The starting design is a 70-residue helical minibinder that rests its first two helices against the target, dihydrodipicolinate reductase.

Target sequence: MKNAFVGGLLAIMSAAPAAAQDYRPVTDKAEFLSLLAGKNLSNRLYAVNLAVSPDGTIAGTGAGWDITGTWSWQDGFFCREMSWGGDPIPYNCQLVEVAGNDMRFTIDQGAGDSASFRLR

Starting binder sequence: ENELIREMRALFIAMLRFFKSQGIKDLDFLKRKVRKFIRRVRERIEDEEDFEDLEEEVEEEFEEYLKENQ

This is the structural model for those sequences.
């Protein structure tokens, strides 16, 4: 008689993780380009707006500085090298994730810090 | 003038947030960007006391960034 109560309560408590985001990995280059669909990556908290072009170039602005760079897709990661106002930001491969109209990039193949952008 | 000061402070904070998100820890790079930013503040802020106040805020924010990210 009392055995059903314990199982039911534990299952209910795990049903609403507070930190869950609907981000999913994007490991296919063609899917990445399709999701971009010619839109820019924009984040007002970073003051950044970037165009990531299918030809392997990055162009945009950050906090009033010009950003230029190159990218390639390697082993399911977005790998990029950039210049911020003429100062180099070194090569890093990033895990790409998407949730609706938002794209999240996590440095060091997903092990490091993240930057999220709205697709505009 | 107060609007401009708020905007410039916000841009500095945004720049540091982006650098953190990219794992940038190169001190020479960071110091160079801070100096270039302060030069931009000097060019835009006419009032000497407002410039000095914003410069101090920028330096305090940068020091805090270094404590959290180095």
């Amino acid at each position: 008689m009392k055995n059903a109560f314990v199982g039911g309560l534990l299952a209910i408590m795990s049903a609403a993780p507070a930190a869950a985001q609907d981000y999913r990995p994007v490991t296919d280059k063609a899917e990445f380009l399709s999701l971009l669909a010619g839109k820019n990556l924009s984040n007002r908290l970073y003051a950044v707006n970037l165009a990531v072009s299918p030809d392997g170039t990055i162009a945009g602005t950050g906090a009033g500085w010009d950003i230029t760079g190159t990218w390639s897709w390697q082993d399911g990661f977005f790998c990029r090298e950039m210049s911020w106002g003429g100062d180099p930001i070194p090569y890093n491969c990033q895990l790409v994730e998407v949730a609706g109209n938002d794209m999240r990039f996590t440095i060091d193949q997903g092990a490091g810090d993240s930057a999220s952008f709205r697709l505009r | 003038e107060n609007e401009l000061i708020r905007e410039m402070r916000a841009l500095f904070i945004a720049m540091l947030r982006f650098f953190k998100s990219q794992g940038i820890k190169d001190l020479d790079f960071l110091k160079r960007k801070v100096r270039k930013f302060i030069r931009r503040v000097r060019e835009r802020i006419e009032d000497e006391e407002d410039f000095e106040d914003l410069e101090e805020e920028v330096e305090e924010e940068f020091e805090e960034y270094l404590k959290e990210n180095q």

The binder's first helix lies across target Tyr46, Ala63, Trp65 and Trp84, while its second brings lysines and arginines up to target Asp87 and the loop around Gly64. All structures and effects on binding here come from prediction, not from experiments. Each design adds binder mutations to the template, meaning the best design so far, and they are kept only if the calculation favors it.

What do Phe29Tyr and Val58Ile do? Binder Phe29, in the second helix, touches target Asp87 and Ile89, while Val58, in the third, has no lasting target contact.

The modelled interface improves, and this design becomes the template. Tyr29 lies against target Asp87 and Pro88 and hydrogen bonds to the Pro88 backbone. The added hydroxyl is a plausible cause, though the two mutations are not tested apart.

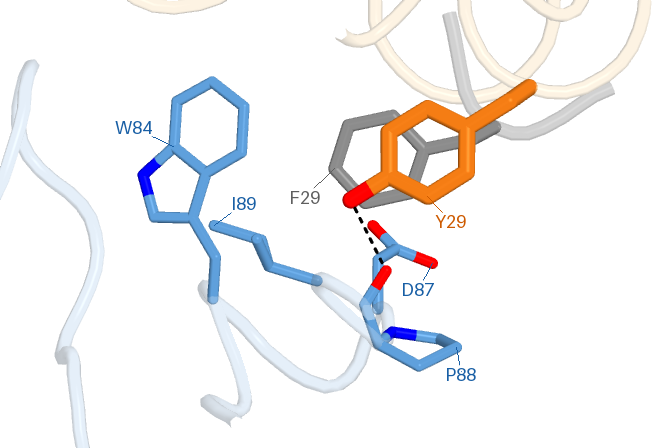
Phe29Tyr beside target Asp87, Pro88 and Ile89, with the old side chain gray, the new one orange and target residues blue. Each close-up shows one of several predicted models, with close polar atoms joined by dashes; the text follows the consensus of the predictions, so the two can differ.

How do Ala14Ile and Phe37Trp fare? Binder Ala14, in the first helix, sits against target Tyr46, and Phe37, in the second, against target Trp65.

The calculation strongly disfavors them. Both contacts persist and Ile14 also reaches target Ala63, but binder Leu11 and Met15 lose touch with that alanine. Extra bulk may push the first helix out of place.

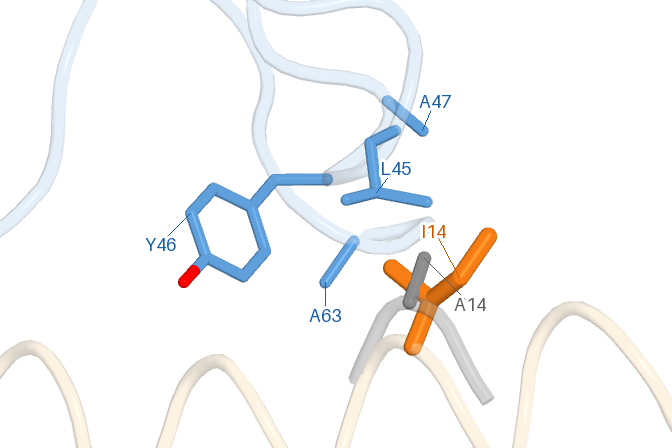
Ala14Ile near target Tyr46 and Ala63.

What about Gln22Tyr with Tyr29Leu? Binder Gln22, in the first helix, hydrogen bonds to target Arg80, as Tyr29 does to the target's Pro88 backbone.

The modelled interface deteriorates sharply. Tyr22 rests on target Arg80 and Met82, and Leu29 on target Asp87. Both hydrogen bonds are gone, and packing apparently cannot replace them.

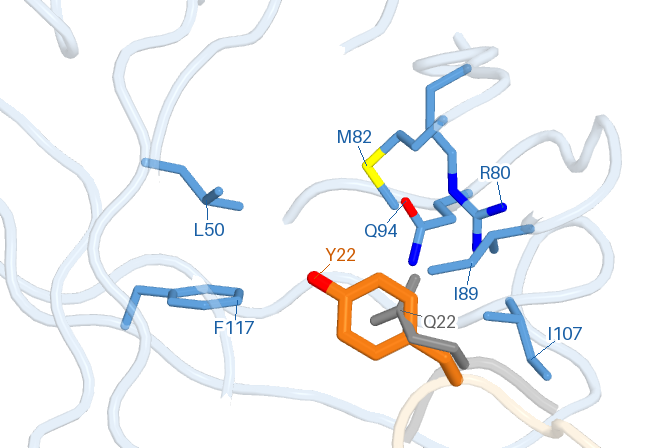
Gln22Tyr near target Arg80 and Met82.

What if the first helix takes Ala14Val, Phe18Leu and Lys20Val? Ala14 meets target Tyr46, Phe18 lies among target Val48, Ile67, Trp84 and Ile89, and Lys20 forms a salt bridge with target Asp113.

This design is heavily disfavored. Val14 stays on target Tyr46, Leu18 touches target Val48, Gly62 and Trp84, and Val20 meets the aspartate without a charge to pair with it. Crowding at binder position 14 could contribute, but the effects cannot be separated.

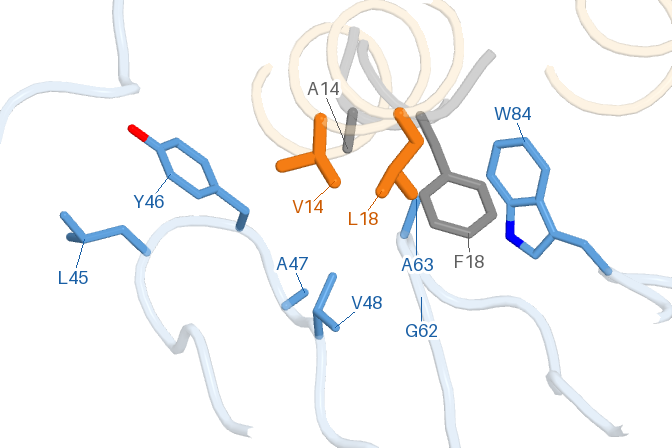
Phe18Leu and Ala14Val among target Tyr46, Val48, Gly62 and Trp84.

What follows from Tyr29Ile and Arg40Ile? Both original residues hydrogen bond from the second helix to the target backbone, Tyr29 at Pro88 and Arg40 at Gly64.

The modelled interface deteriorates. Ile29 touches target Pro88 and Ile40 target Trp65, but hydrocarbon side chains cannot donate hydrogen bonds, which probably explains the decline.

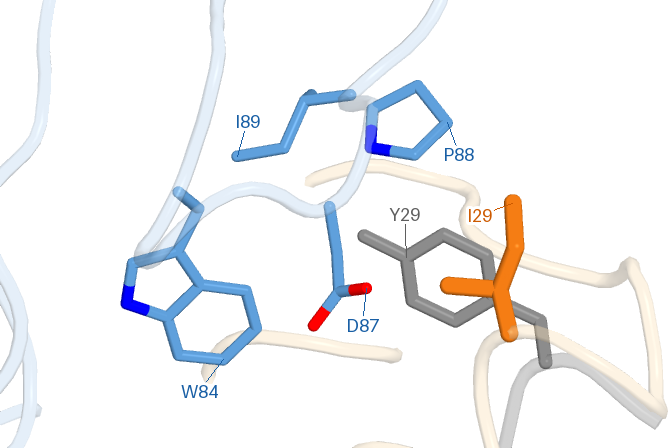
Tyr29Ile beside target Asp87 and Pro88.

How does the binder respond to Arg17Leu, Tyr29Lys and Lys36His? Arg17 leans on target Tyr46, Tyr29 covers target Asp87 and Pro88, and Lys36 pairs with that same aspartate.

The design is strongly disfavored, and the binder shifts on the target. Leu17 has no stable contact, His36 meets target Trp65, and Lys29 forms a salt bridge to target Asp87. The new bridge seems a poor exchange for the interactions given up.

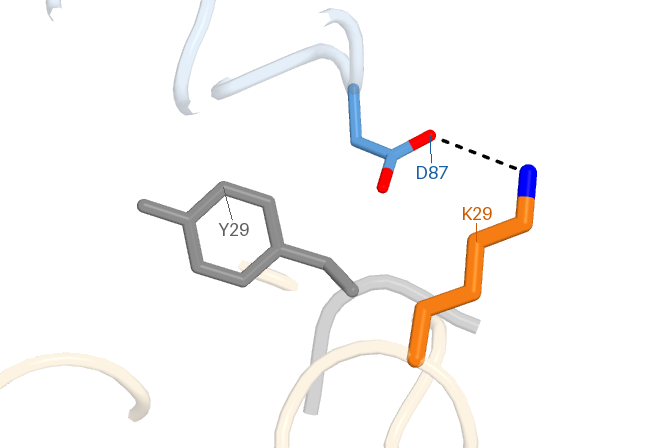
Tyr29Lys near target Asp87, with the old binder laid onto the new pose.

What comes of Lys33Met and Arg40Asn? Binder Lys33, in the second helix, lies on target Trp65 and Trp84, bonds to the Trp84 backbone and pairs with Asp87. Binder Arg40 bonds to the target's Gly64 backbone.

The calculation disfavors the pair. Met33 touches target Trp84 and Asp87, and Asn40 target Trp65, but neither keeps the polar links. Methionine lacks the charge, and asparagine is probably too short.

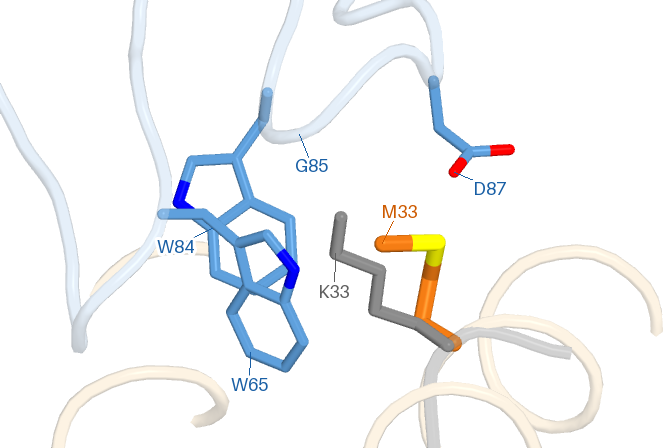
Lys33Met among target Trp65, Trp84 and Asp87.

And Arg17Val, Arg32Gln and Lys33Ile together? Arg17 touches target Tyr46, while Arg32 and Lys33 both form salt bridges with target Asp87.

The modelled interface deteriorates. Val17 still meets the tyrosine, Gln32 hydrogen bonds to the aspartate, and Ile33 only rests on target Trp84. Removing positive charge beside an acidic residue is a likely cost.

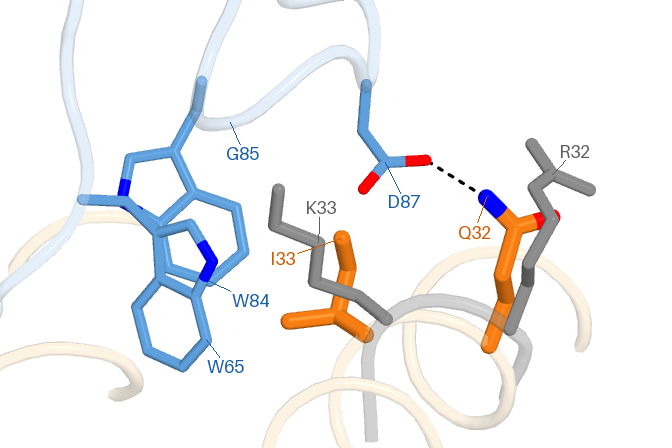
Lys33Ile and Arg32Gln near target Trp84 and Asp87.

What happens with Arg32Lys and Lys33Tyr? Both original residues pair with target Asp87, and Lys33 also contacts target Trp65 and Trp84.

The modelled interface deteriorates greatly. Lys32 preserves its salt bridge, and Tyr33 keeps the hydrogen bond to the target's Trp84 backbone but loses the charge pairing and the Trp65 contact. That bond alone appears insufficient here.

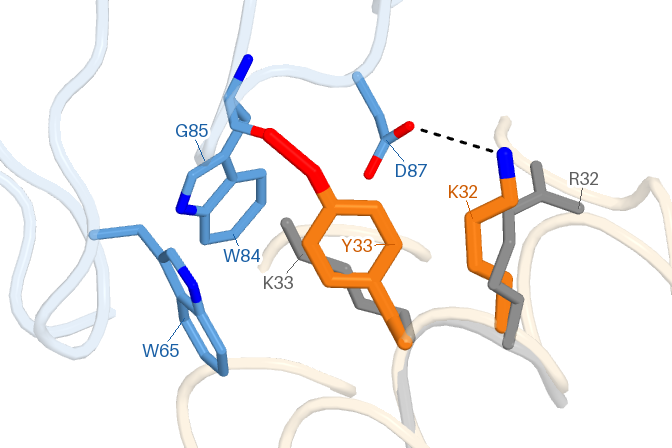
Lys33Tyr and Arg32Lys near target Trp65, Trp84 and Asp87.

Where do Ala14Leu, Tyr29Ala and Phe37Tyr lead? Ala14 adjoins target Tyr46, Tyr29 target Asp87 and Pro88, and Phe37 target Trp65.

They are disfavored by a wide margin. Leu14 adds contact with target Leu45 and Tyr37 stays on the tryptophan, but Ala29 no longer holds on to the target. Losing the ring and hydroxyl of binder Tyr29 may compound crowding from Leu14.

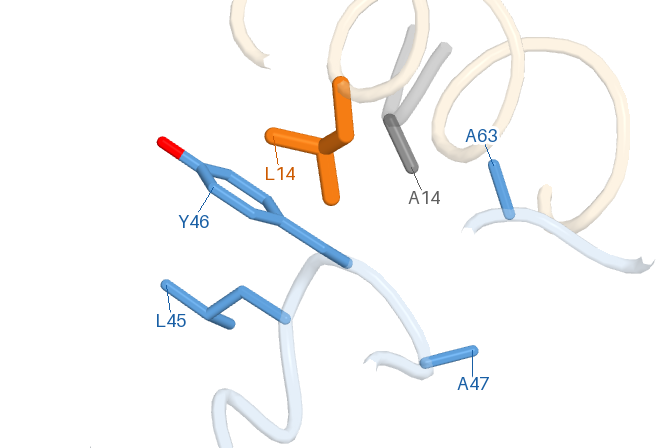
Ala14Leu beside target Leu45 and Tyr46.

What is the effect of Met15Pro and Arg17Phe? In the first helix, Met15 nestles against target Ala63, Trp65 and Trp84, and Arg17 against target Tyr46.

The modelled interface deteriorates severely. Phe17 stays on the tyrosine, while Pro15 keeps only the alanine. Proline also lacks the backbone hydrogen that helical bonding needs, so it may distort the helix.

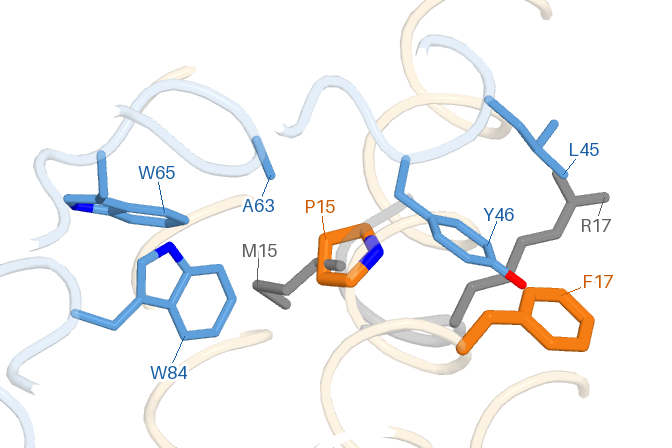
Met15Pro and Arg17Phe among target Tyr46, Ala63, Trp65 and Trp84.

How about Ala14Val, Phe19Ile and Arg40Trp? Ala14 touches target Tyr46, Phe19 target Trp84, and Arg40 target Gly64 and Trp65.

The calculation weighs heavily against them. Val14 now meets target Leu45, Tyr46, Ala47 and Ala63, Ile19 retains target Trp84, and Trp40 finds no steady partner. The valine's added contacts may reflect a cramped fit, and losing the arginine's hydrogen bond could also matter.

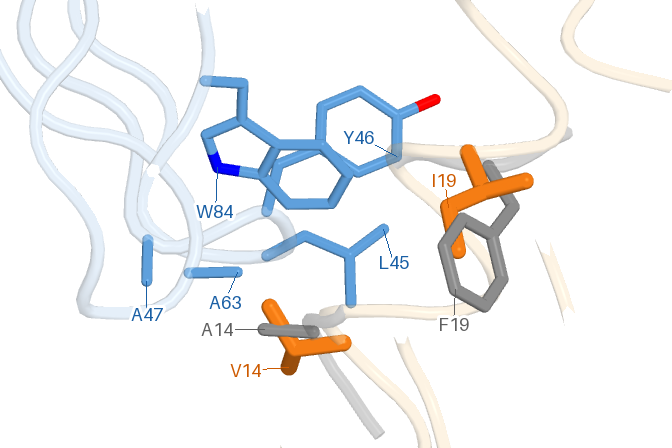
Ala14Val and Phe19Ile near target Tyr46, Ala63 and Trp84.

What do Met15Gln and Phe18Ile bring? Met15 contacts target Ala63, Trp65 and Trp84, and Phe18 target Val48, Ile67, Trp84 and Ile89.

The calculation favors this design, making it the template. Gln15 hydrogen bonds to target Trp65 while staying on Trp84, and Ile18 fits against target Gly62 and Trp84. Binder Arg17 gains a bond to the target's Leu45 backbone, perhaps because a smaller residue next to it lets the helix settle differently.

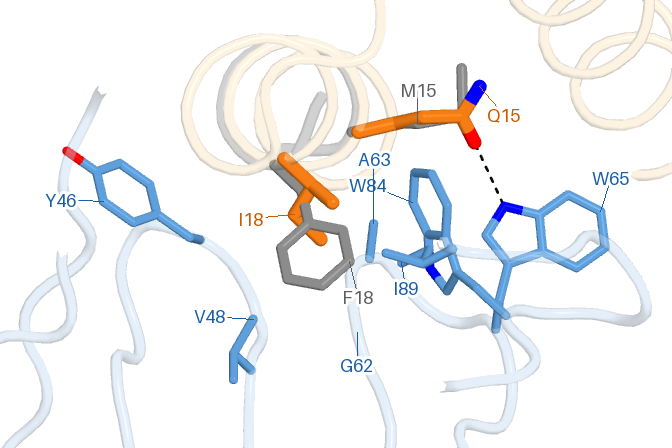
Phe18Ile and Met15Gln among target Gly62, Trp65 and Trp84.

How does this template take Tyr29Lys and Arg40Ala? The original side chains hydrogen bond to the target backbone at Pro88 and Gly64, respectively.

The design is strongly disfavored. The calculation cannot place the binder reliably, so there are no new contacts to interpret. Possibly the second helix depends on those backbone anchors.

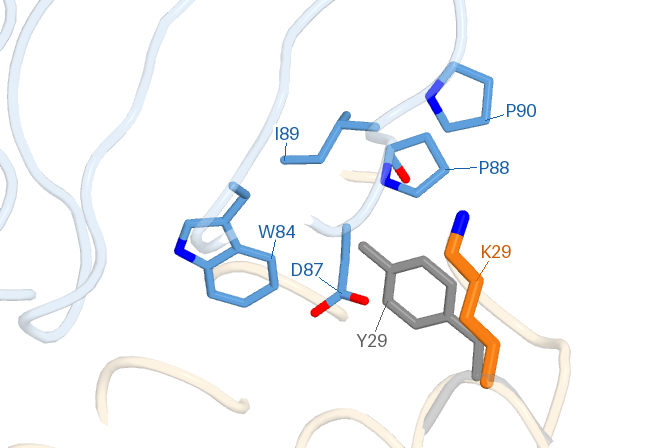
Tyr29Lys near target Asp87 and Pro88, with the variant laid onto the earlier design's pose.

What if Gln15Met restores the methionine, alongside Arg39Lys? Gln15 bonds to target Trp65 and touches Trp84, while binder Arg39 has no persistent target contact.

The modelled interface is essentially unchanged in quality, so the template stays. Met15 lies against both tryptophans, and Lys39 remains unengaged. The glutamine's hydrogen bond thus looks dispensable, suggesting that the earlier gain owes more to Phe18Ile.

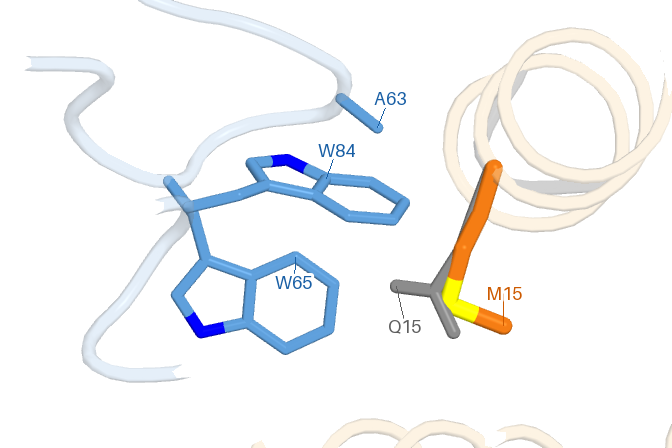
Gln15Met beside target Trp65 and Trp84.

What results from Lys33Val and Arg40Met? Lys33 engages target Trp65, Trp84 and Asp87, and Arg40 target Gly64 and Trp65.

The modelled interface deteriorates steeply. Val33 merely touches the aspartate, and Met40 target Trp65. The missing salt bridge and backbone hydrogen bonds are the likely reason.

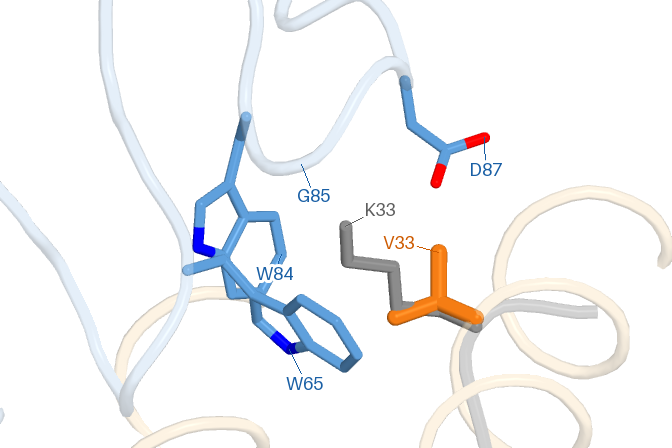
Lys33Val near target Trp65, Trp84 and Asp87.

How do Ser21Leu, Arg40Lys and Glu59Leu turn out? Ser21, in the first helix, only grazes target Ile107, Asp113, Ser114 and Ala115. Binder Arg40 bonds to the target's Gly64 backbone, and Glu59, in the binder's third helix, has no regular target contact.

The modelled interface improves, and all three mutations are kept. Leu21 settles against target Tyr46, Asp113, Ser114 and Ala115, Lys40 preserves the arginine's contacts, and Leu59 stays out of the interface. Fuller packing by Leu21 may outweigh the loss of the bridge between binder Lys20 and target Asp113, though no design isolates it.

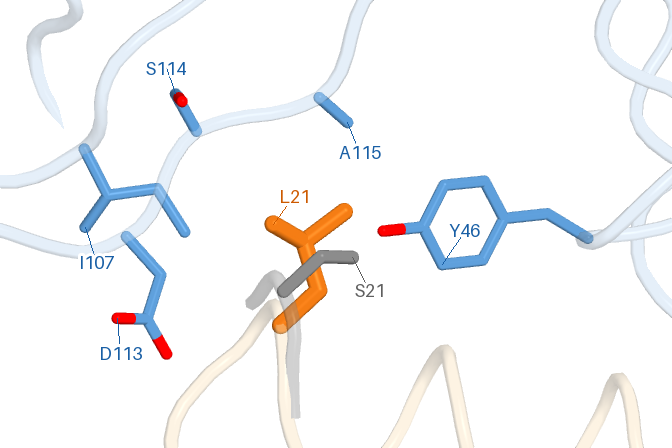
Ser21Leu among target Tyr46, Asp113, Ser114 and Ala115.

This design is the best overall, with a confidently predicted interface that is greatly favored over the start. It carries Met15Gln, Phe18Ile, Ser21Leu, Phe29Tyr, Arg40Lys, Val58Ile and Glu59Leu.

Final binder sequence: ENELIREMRALFIAQLRIFKLQGIKDLDYLKRKVRKFIRKVRERIEDEEDFEDLEEEILEEFEEYLKENQ

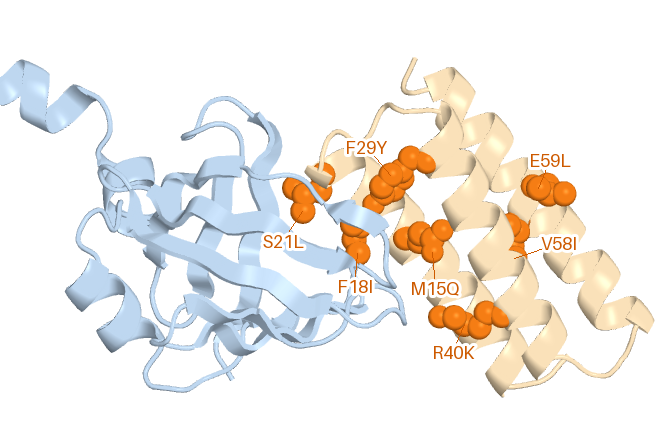
The final complex, with the target pale blue, the binder pale orange and side chains that differ from the start as orange spheres.

What, then, does this target want from a binder?

On the binder's first helix, the predictions favor closely fitted packing over target Tyr46, Ala63 and Trp84: a small alanine at 14, glutamine or methionine at 15, isoleucine at 18, phenylalanine at 19 and leucine at 21. Binder Arg17 and Gln22 add hydrogen bonds to the target's Leu45 backbone and Arg80.

On the second helix, they favor side chains that combine packing with polar bonds. Tyrosine at 29 reaches the target's Pro88 backbone, and lysine or arginine at 40 its Gly64 backbone. Binder Lys33 lies on the target's Trp65 and Trp84 and joins binder Arg32 and Lys36 in surrounding target Asp87 with positive charge.

The predictions disfavor designs that enlarge binder Ala14, put proline in the first helix, replace Tyr29 or Lys33, or leave position 40 uncharged. Because the mutations come in groups, patterns that recur across designs are firmer guides than any single result.